# Designing an antibody against a bacterial CHRD domain

Our target is a CHRD domain-containing protein from Cystobacterineae, a group of bacteria. The binder is an antibody Fv, one heavy-chain and one light-chain variable domain. Everything here, structures and binding outcomes alike, is computed by a prediction model, not measured.

The target: MHTCDTKRWTVLAVLGAGLLALAGCGSKSWVATTQLSGANEVPPTAAPATTMGIATATLDGNTLSITGTFNGLQSNLQVASGTESAAHVHQGAQGTNGPAILDLTITTTDQRNGSYTGTKNLSDDEQEAFKGGLLYINIHTTGNPNGEIRGQFIPTEKDD

The starting design, heavy chain then light chain: VH: EVKLVESGPELKKPGETVKISCKASGFTFTNYNINWVKQAPGKGLKWMGWINGVYGKPTYADDFKGRFAFSLETSASTAYLQINNLKNEDTATYFCARDGEDDDGLEYWGQGTTLTVSS VL: DIVMTQAPATLSVTPGDRVSLSCRASQSIFKFLYWYQQKSHESPRLLLKYASESVSGIPSRFSGSGSGSDFTLTINSVEPEDVGMYYCQNSLGLPFTFGGGTKLEIK

Residues are numbered sequentially along each chain, not by an antibody scheme.

The site on the target is mostly loops: Val42 to Ala46, Ala93 to Pro99, and Gly143 to Asn146. Strand residues His90, Gln91 and Asn138 and helix residues Asp125, Glu128 and Ala129 complete it. In the starting model, the heavy chain covers the proline-rich loop, with Trp50, Asn52, Val54 and Tyr55 near target Val42, Pro43, Pro44 and Thr45. Heavy-chain Asp104 hydrogen-bonds to target Asn97. The light chain brings Phe30, Phe32, Tyr50, Leu92, Leu94 and Phe96 to the neighboring surface.

## Light-chain phenylalanine 32 to leucine

The light-chain phenylalanine 32 to leucine variant, set against the starting design, is predicted to be a stronger binder of the target, and it becomes the current lead. This CDR-L1 residue begins as an aromatic ring against target Gln91, Gly92 and Pro99. Leucine keeps only Pro99. A smaller greasy side chain may simply suit this spot better, since proline still gives it a nonpolar partner.

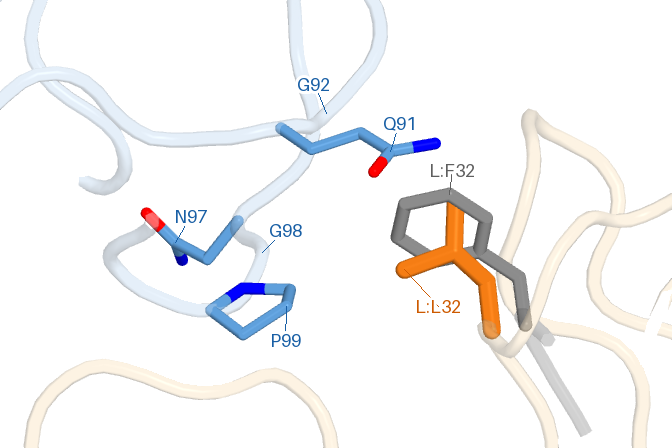
Light-chain phenylalanine 32 (gray) to leucine (orange), beside target Gln91, Gly92 and Pro99 (blue). Only one of the repeated predictions is pictured each time, with dashes for its possible hydrogen bonds; the discussion ignores those that don't recur across predictions.

## Heavy-chain asparagine 52 to aspartate, with aspartate 99 to asparagine

We set this double variant, heavy-chain asparagine 52 to aspartate plus aspartate 99 to asparagine, against the current lead, and its predicted binding is superior. Both substitutions carry forward. Residue 52, in CDR-H2, touches target Pro44 before and after; residue 99, in CDR-H3, has no lasting target contact either way. Heavy-chain Asn31 gains a hydrogen bond from its backbone to target Asn146, but the contacts don't show which substitution matters, or why.

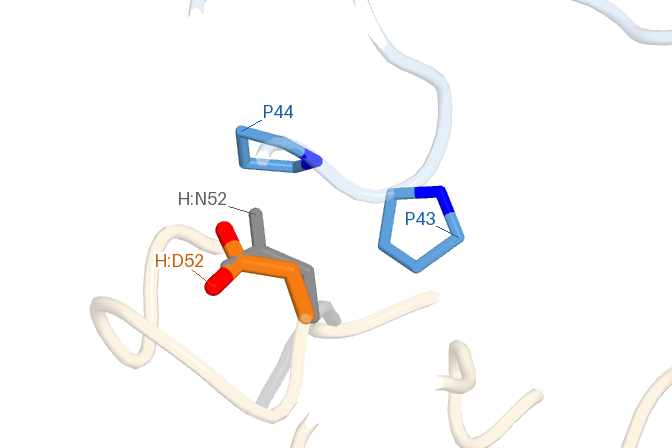
Heavy-chain asparagine 52 (gray) to aspartate (orange), beside target Pro43 and Pro44 (blue).

## Light-chain leucine 32 to tryptophan

As a result of light-chain leucine 32 to tryptophan, predicted affinity toward the target is lost, and by a wide margin. The current lead stays. Leucine rests against target Pro99; tryptophan leaves it and reaches Gln91, Gly92 and Leu134 instead. More neighbors, then, but a worse prediction. Tryptophan is probably too bulky here, which agrees with leucine also outranking phenylalanine.

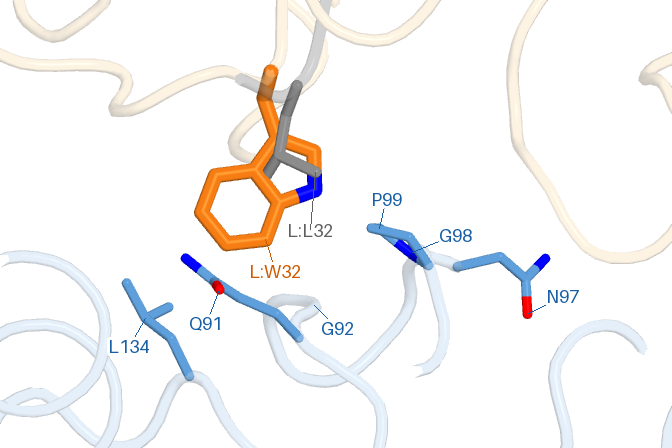
Light-chain leucine 32 (gray) to tryptophan (orange), beside target Gln91, Gly92, Pro99 and Leu134 (blue).

## Heavy-chain asparagine 31 to glutamine, with light-chain tyrosine 50 to threonine

This variant, heavy-chain asparagine 31 to glutamine plus light-chain tyrosine 50 to threonine, is predicted to be a weaker binder of the target than the current lead, which we keep. In CDR-H1, the backbone hydrogen bond to target Asn146 gives way to one from the glutamine side chain to the backbone of Gly143. In CDR-L2, tyrosine spans target Gly98 and Pro99, while threonine keeps only Pro99. Threonine's smaller surface may contribute, but the pair can't be separated here.

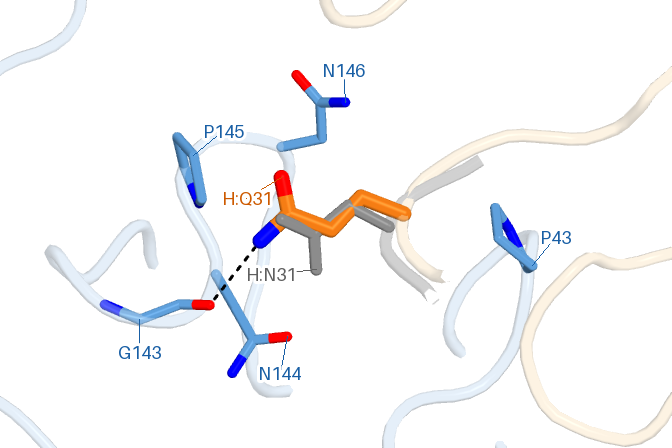
Heavy-chain asparagine 31 (gray) to glutamine (orange), beside target Gly143 and Asn146 (blue).

## Heavy-chain aspartate 52 to serine, with light-chain phenylalanine 96 to tyrosine

Heavy-chain aspartate 52 to serine and light-chain phenylalanine 96 to tyrosine are set together against the current lead, and the predicted binding is inferior. The lead is unchanged. Serine only grazes target Pro43 and Pro44, where aspartate sits firmly against Pro44. At position 96, in CDR-L3, tyrosine loses the contact with target Thr96. Elsewhere, heavy-chain Asp104 drops one of its hydrogen bonds to Asn97. Serine's short side chain may offer too little surface, though the blame can't be assigned.

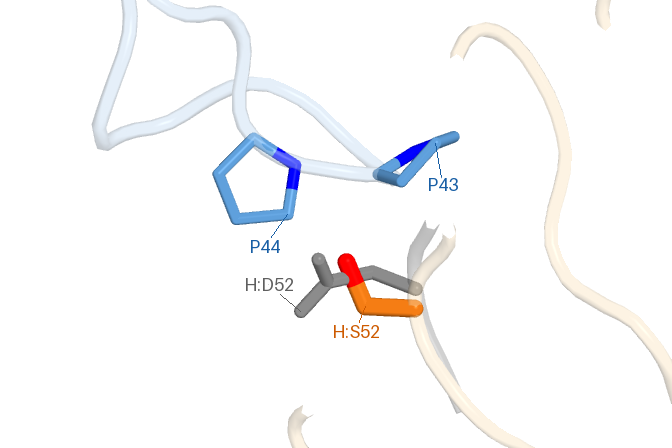
Heavy-chain aspartate 52 (gray) to serine (orange), beside target Pro43 and Pro44 (blue).

## Heavy-chain glutamate 101 to glycine

As a result of heavy-chain glutamate 101 to glycine, predicted affinity toward the target is neither gained nor lost, and the current lead stays. This CDR-H3 residue lies at the edge of target Asn146, with slight contact before and after. The glutamate side chain, charge included, seems to contribute little here.

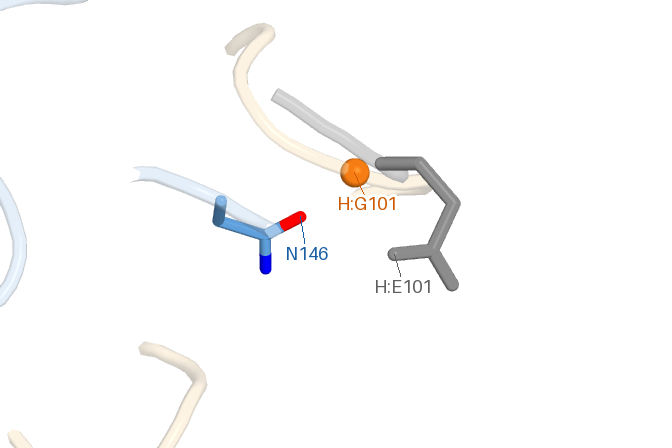
Heavy-chain glutamate 101 (gray) to glycine (orange), beside target Asn146 (blue).

## Light-chain tyrosine 50 to leucine

The light-chain tyrosine 50 to leucine variant is predicted to be a weaker binder of the target than the current lead, so the lead holds. Tyrosine lies against target Gly98 and Pro99; leucine retains Pro99 but loses Gly98. Leucine is greasy enough for a proline, so what is missed may be the broad aromatic ring.

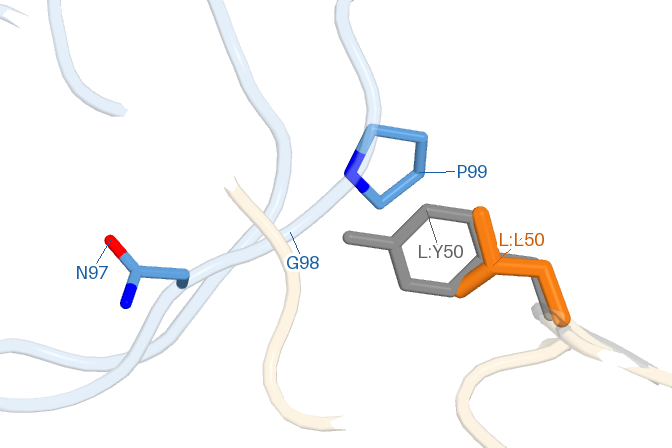
Light-chain tyrosine 50 (gray) to leucine (orange), beside target Gly98 and Pro99 (blue).

## Heavy-chain asparagine 33 to alanine

We set heavy-chain asparagine 33 to alanine against the current lead, and its predicted binding is indistinguishable. The lead stays. Both side chains touch target Pro43 from CDR-H1. The asparagine's polar group makes no hydrogen bond to the target in the model, so removing it plausibly costs little.

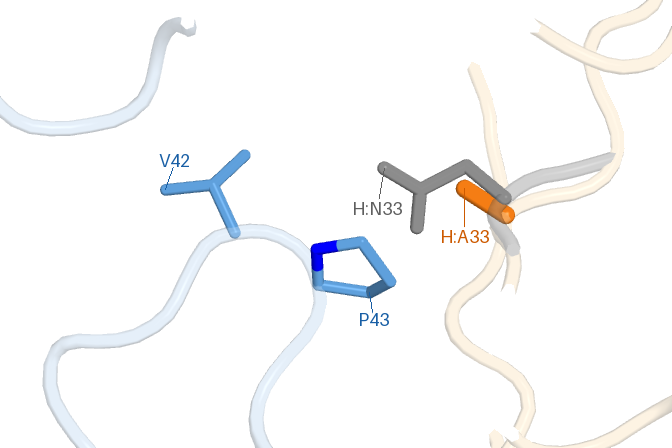
Heavy-chain asparagine 33 (gray) to alanine (orange), beside target Val42 and Pro43 (blue).

## Light-chain tyrosine 50 to tryptophan

As a result of light-chain tyrosine 50 to tryptophan, predicted affinity toward the target is neither gained nor lost; the current lead is retained. Tryptophan keeps both of tyrosine's partners, target Gly98 and Pro99. One large aromatic seems to stand in for another.

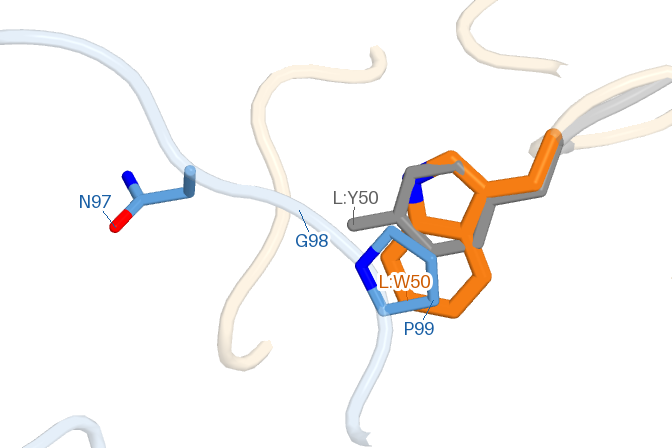
Light-chain tyrosine 50 (gray) to tryptophan (orange), beside target Gly98 and Pro99 (blue).

## Light-chain glycine 93 to lysine

The light-chain glycine 93 to lysine variant is predicted to be an equivalent binder of the target, and the current lead stays. Glycine 93, in CDR-L3, lies at the fringe of target Thr96, and lysine's long charged chain adds no firm contact. Neighboring light-chain Leu94 loses its own hold on Thr96, apparently without much penalty.

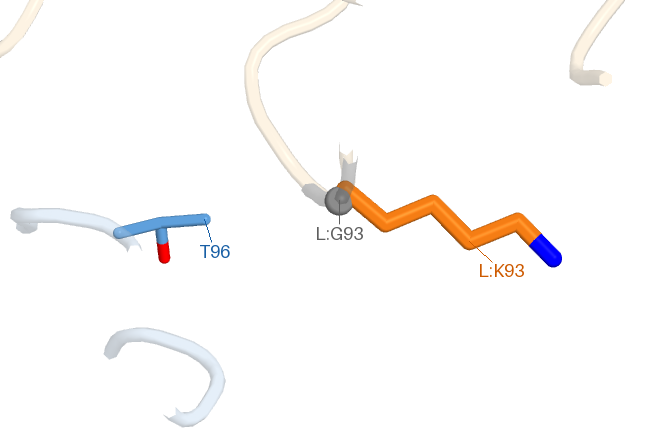
Light-chain glycine 93 (gray) to lysine (orange), beside target Thr96 (blue).

## Heavy-chain aspartate 104 to tyrosine

Heavy-chain aspartate 104 to tyrosine is set against the current lead, and its predicted binding is far inferior. The lead stays. In CDR-H3, the aspartate side chain hydrogen-bonds to both the backbone and the side chain of target Asn97. For tyrosine, the model settles on no reliable placement, so we can't read its new contacts. Swapping a small, charged hydrogen-bonding group for a bulky ring is the likely problem.

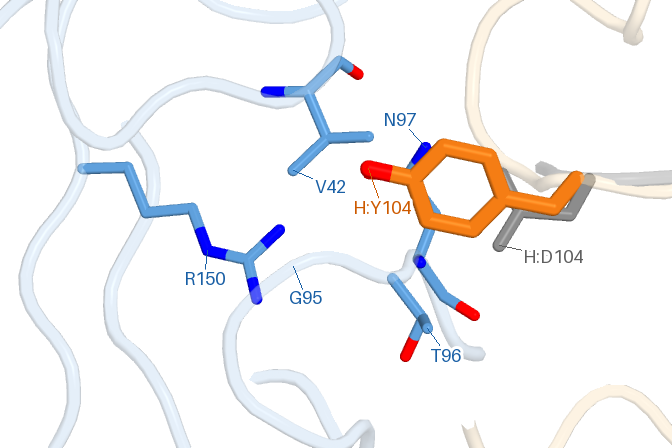
Heavy-chain aspartate 104 (gray) to tyrosine (orange), the variant laid onto the earlier design's pose, near target Thr96 and Asn97 (blue).

## Light-chain phenylalanine 96 to glutamine

As a result of light-chain phenylalanine 96 to glutamine, predicted affinity toward the target is neither gained nor lost, and the current lead is kept. Phenylalanine sits against target Thr96; glutamine only brushes it. This contact appears to carry little weight by itself.

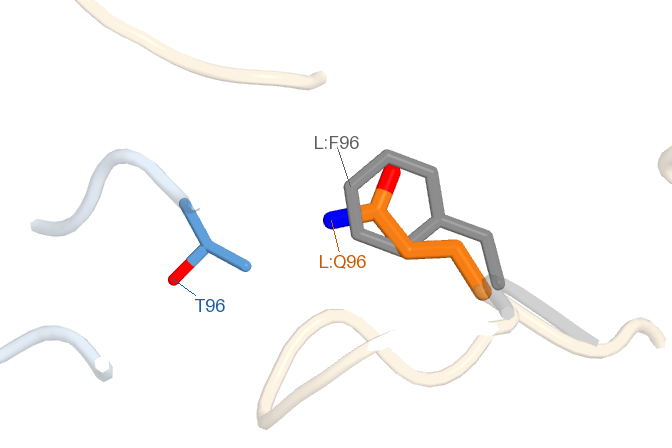
Light-chain phenylalanine 96 (gray) to glutamine (orange), beside target Thr96 (blue).

## Heavy-chain asparagine 31 to tyrosine

The heavy-chain asparagine 31 to tyrosine variant is predicted to be an equivalent binder of the target, so the current lead remains. Tyrosine keeps the backbone hydrogen bond to target Asn146, adds a side-chain one to the backbone of Gly143, and rests against Gly143 and Pro145. The contacts don't explain why these additions bring no predicted gain.

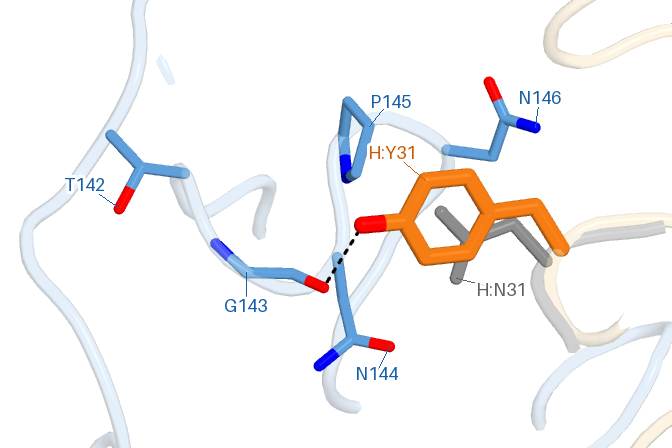
Heavy-chain asparagine 31 (gray) to tyrosine (orange), beside target Gly143, Pro145 and Asn146 (blue).

## Light-chain tyrosine 50 to arginine, with glycine 93 to leucine

We set light-chain tyrosine 50 to arginine, together with glycine 93 to leucine, against the current lead, and the predicted binding is far inferior. The lead stays. Arginine keeps target Pro99 but gives up Gly98; leucine 93 shifts its faint contact from Thr96 to Ala93. Replacing an aromatic ring with a charged, flexible chain may hurt, but the two substitutions aren't separated.

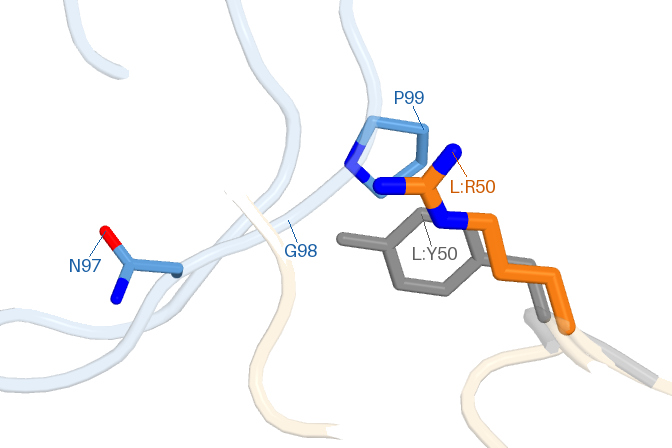
Light-chain tyrosine 50 (gray) to arginine (orange), beside target Gly98 and Pro99 (blue).

## Heavy-chain aspartate 52 to tryptophan, with light-chain leucine 94 to glutamine

As a result of heavy-chain aspartate 52 to tryptophan and light-chain leucine 94 to glutamine, predicted affinity toward the target is neither gained nor lost. The current lead stands. Tryptophan covers target Pro43 as well as Pro44, while glutamine leaves Thr96 and only skims Gly95. Heavy-chain Tyr55 loses its hydrogen bond to the backbone of Thr45, and Glu101 gains one to Asn146. Gains and losses may offset each other.

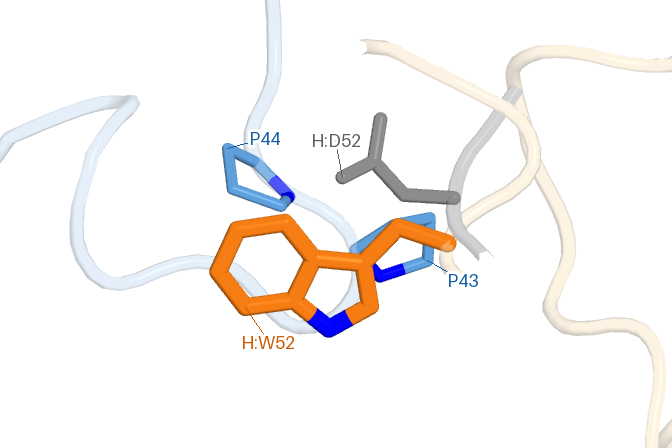
Heavy-chain aspartate 52 (gray) to tryptophan (orange), beside target Pro43 and Pro44 (blue).

## The design we end with

The best design is the current lead: the start plus light-chain leucine 32, heavy-chain aspartate 52 and heavy-chain asparagine 99. It is predicted to bind far better than the start.

The final design, heavy chain then light chain: VH: EVKLVESGPELKKPGETVKISCKASGFTFTNYNINWVKQAPGKGLKWMGWIDGVYGKPTYADDFKGRFAFSLETSASTAYLQINNLKNEDTATYFCARNGEDDDGLEYWGQGTTLTVSS VL: DIVMTQAPATLSVTPGDRVSLSCRASQSIFKLLYWYQQKSHESPRLLLKYASESVSGIPSRFSGSGSGSDFTLTINSVEPEDVGMYYCQNSLGLPFTFGGGTKLEIK

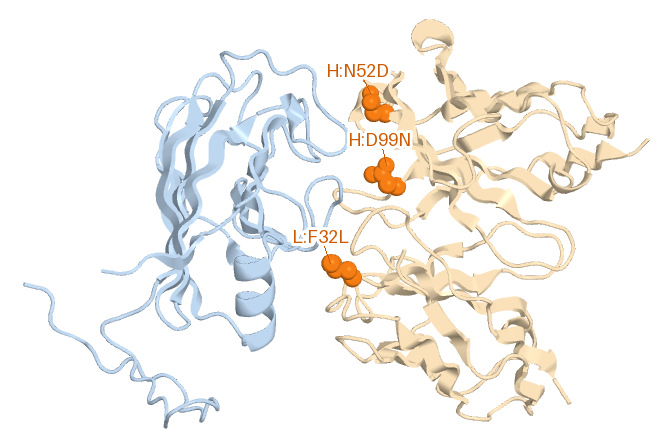
The whole final complex, with the target pale blue, the binder pale orange, and the side chains that differ from the start as orange spheres.

## What this target wants from a binder

The predictions favor keeping aspartate at heavy-chain 104, facing target Asn97; tyrosine there is to be avoided. At light-chain 50, they favor a large aromatic, tyrosine or tryptophan, over target Gly98 and Pro99. Leucine does worse, and threonine and arginine do too, though each of those came with a partner. At light-chain 32, beside Pro99, they favor leucine over phenylalanine, and tryptophan least.

Heavy-chain 52 faces the proline loop. Aspartate is a reasonable choice, but every test there involved a second substitution, so its own value stays uncertain. Heavy-chain 31, 33 and 101 and light-chain 93 and 96 each tolerate at least one replacement, which makes them places to vary for other reasons. The broader lesson is that more contacts don't guarantee a better prediction: fit matters, and so does protecting the few positions that are sensitive.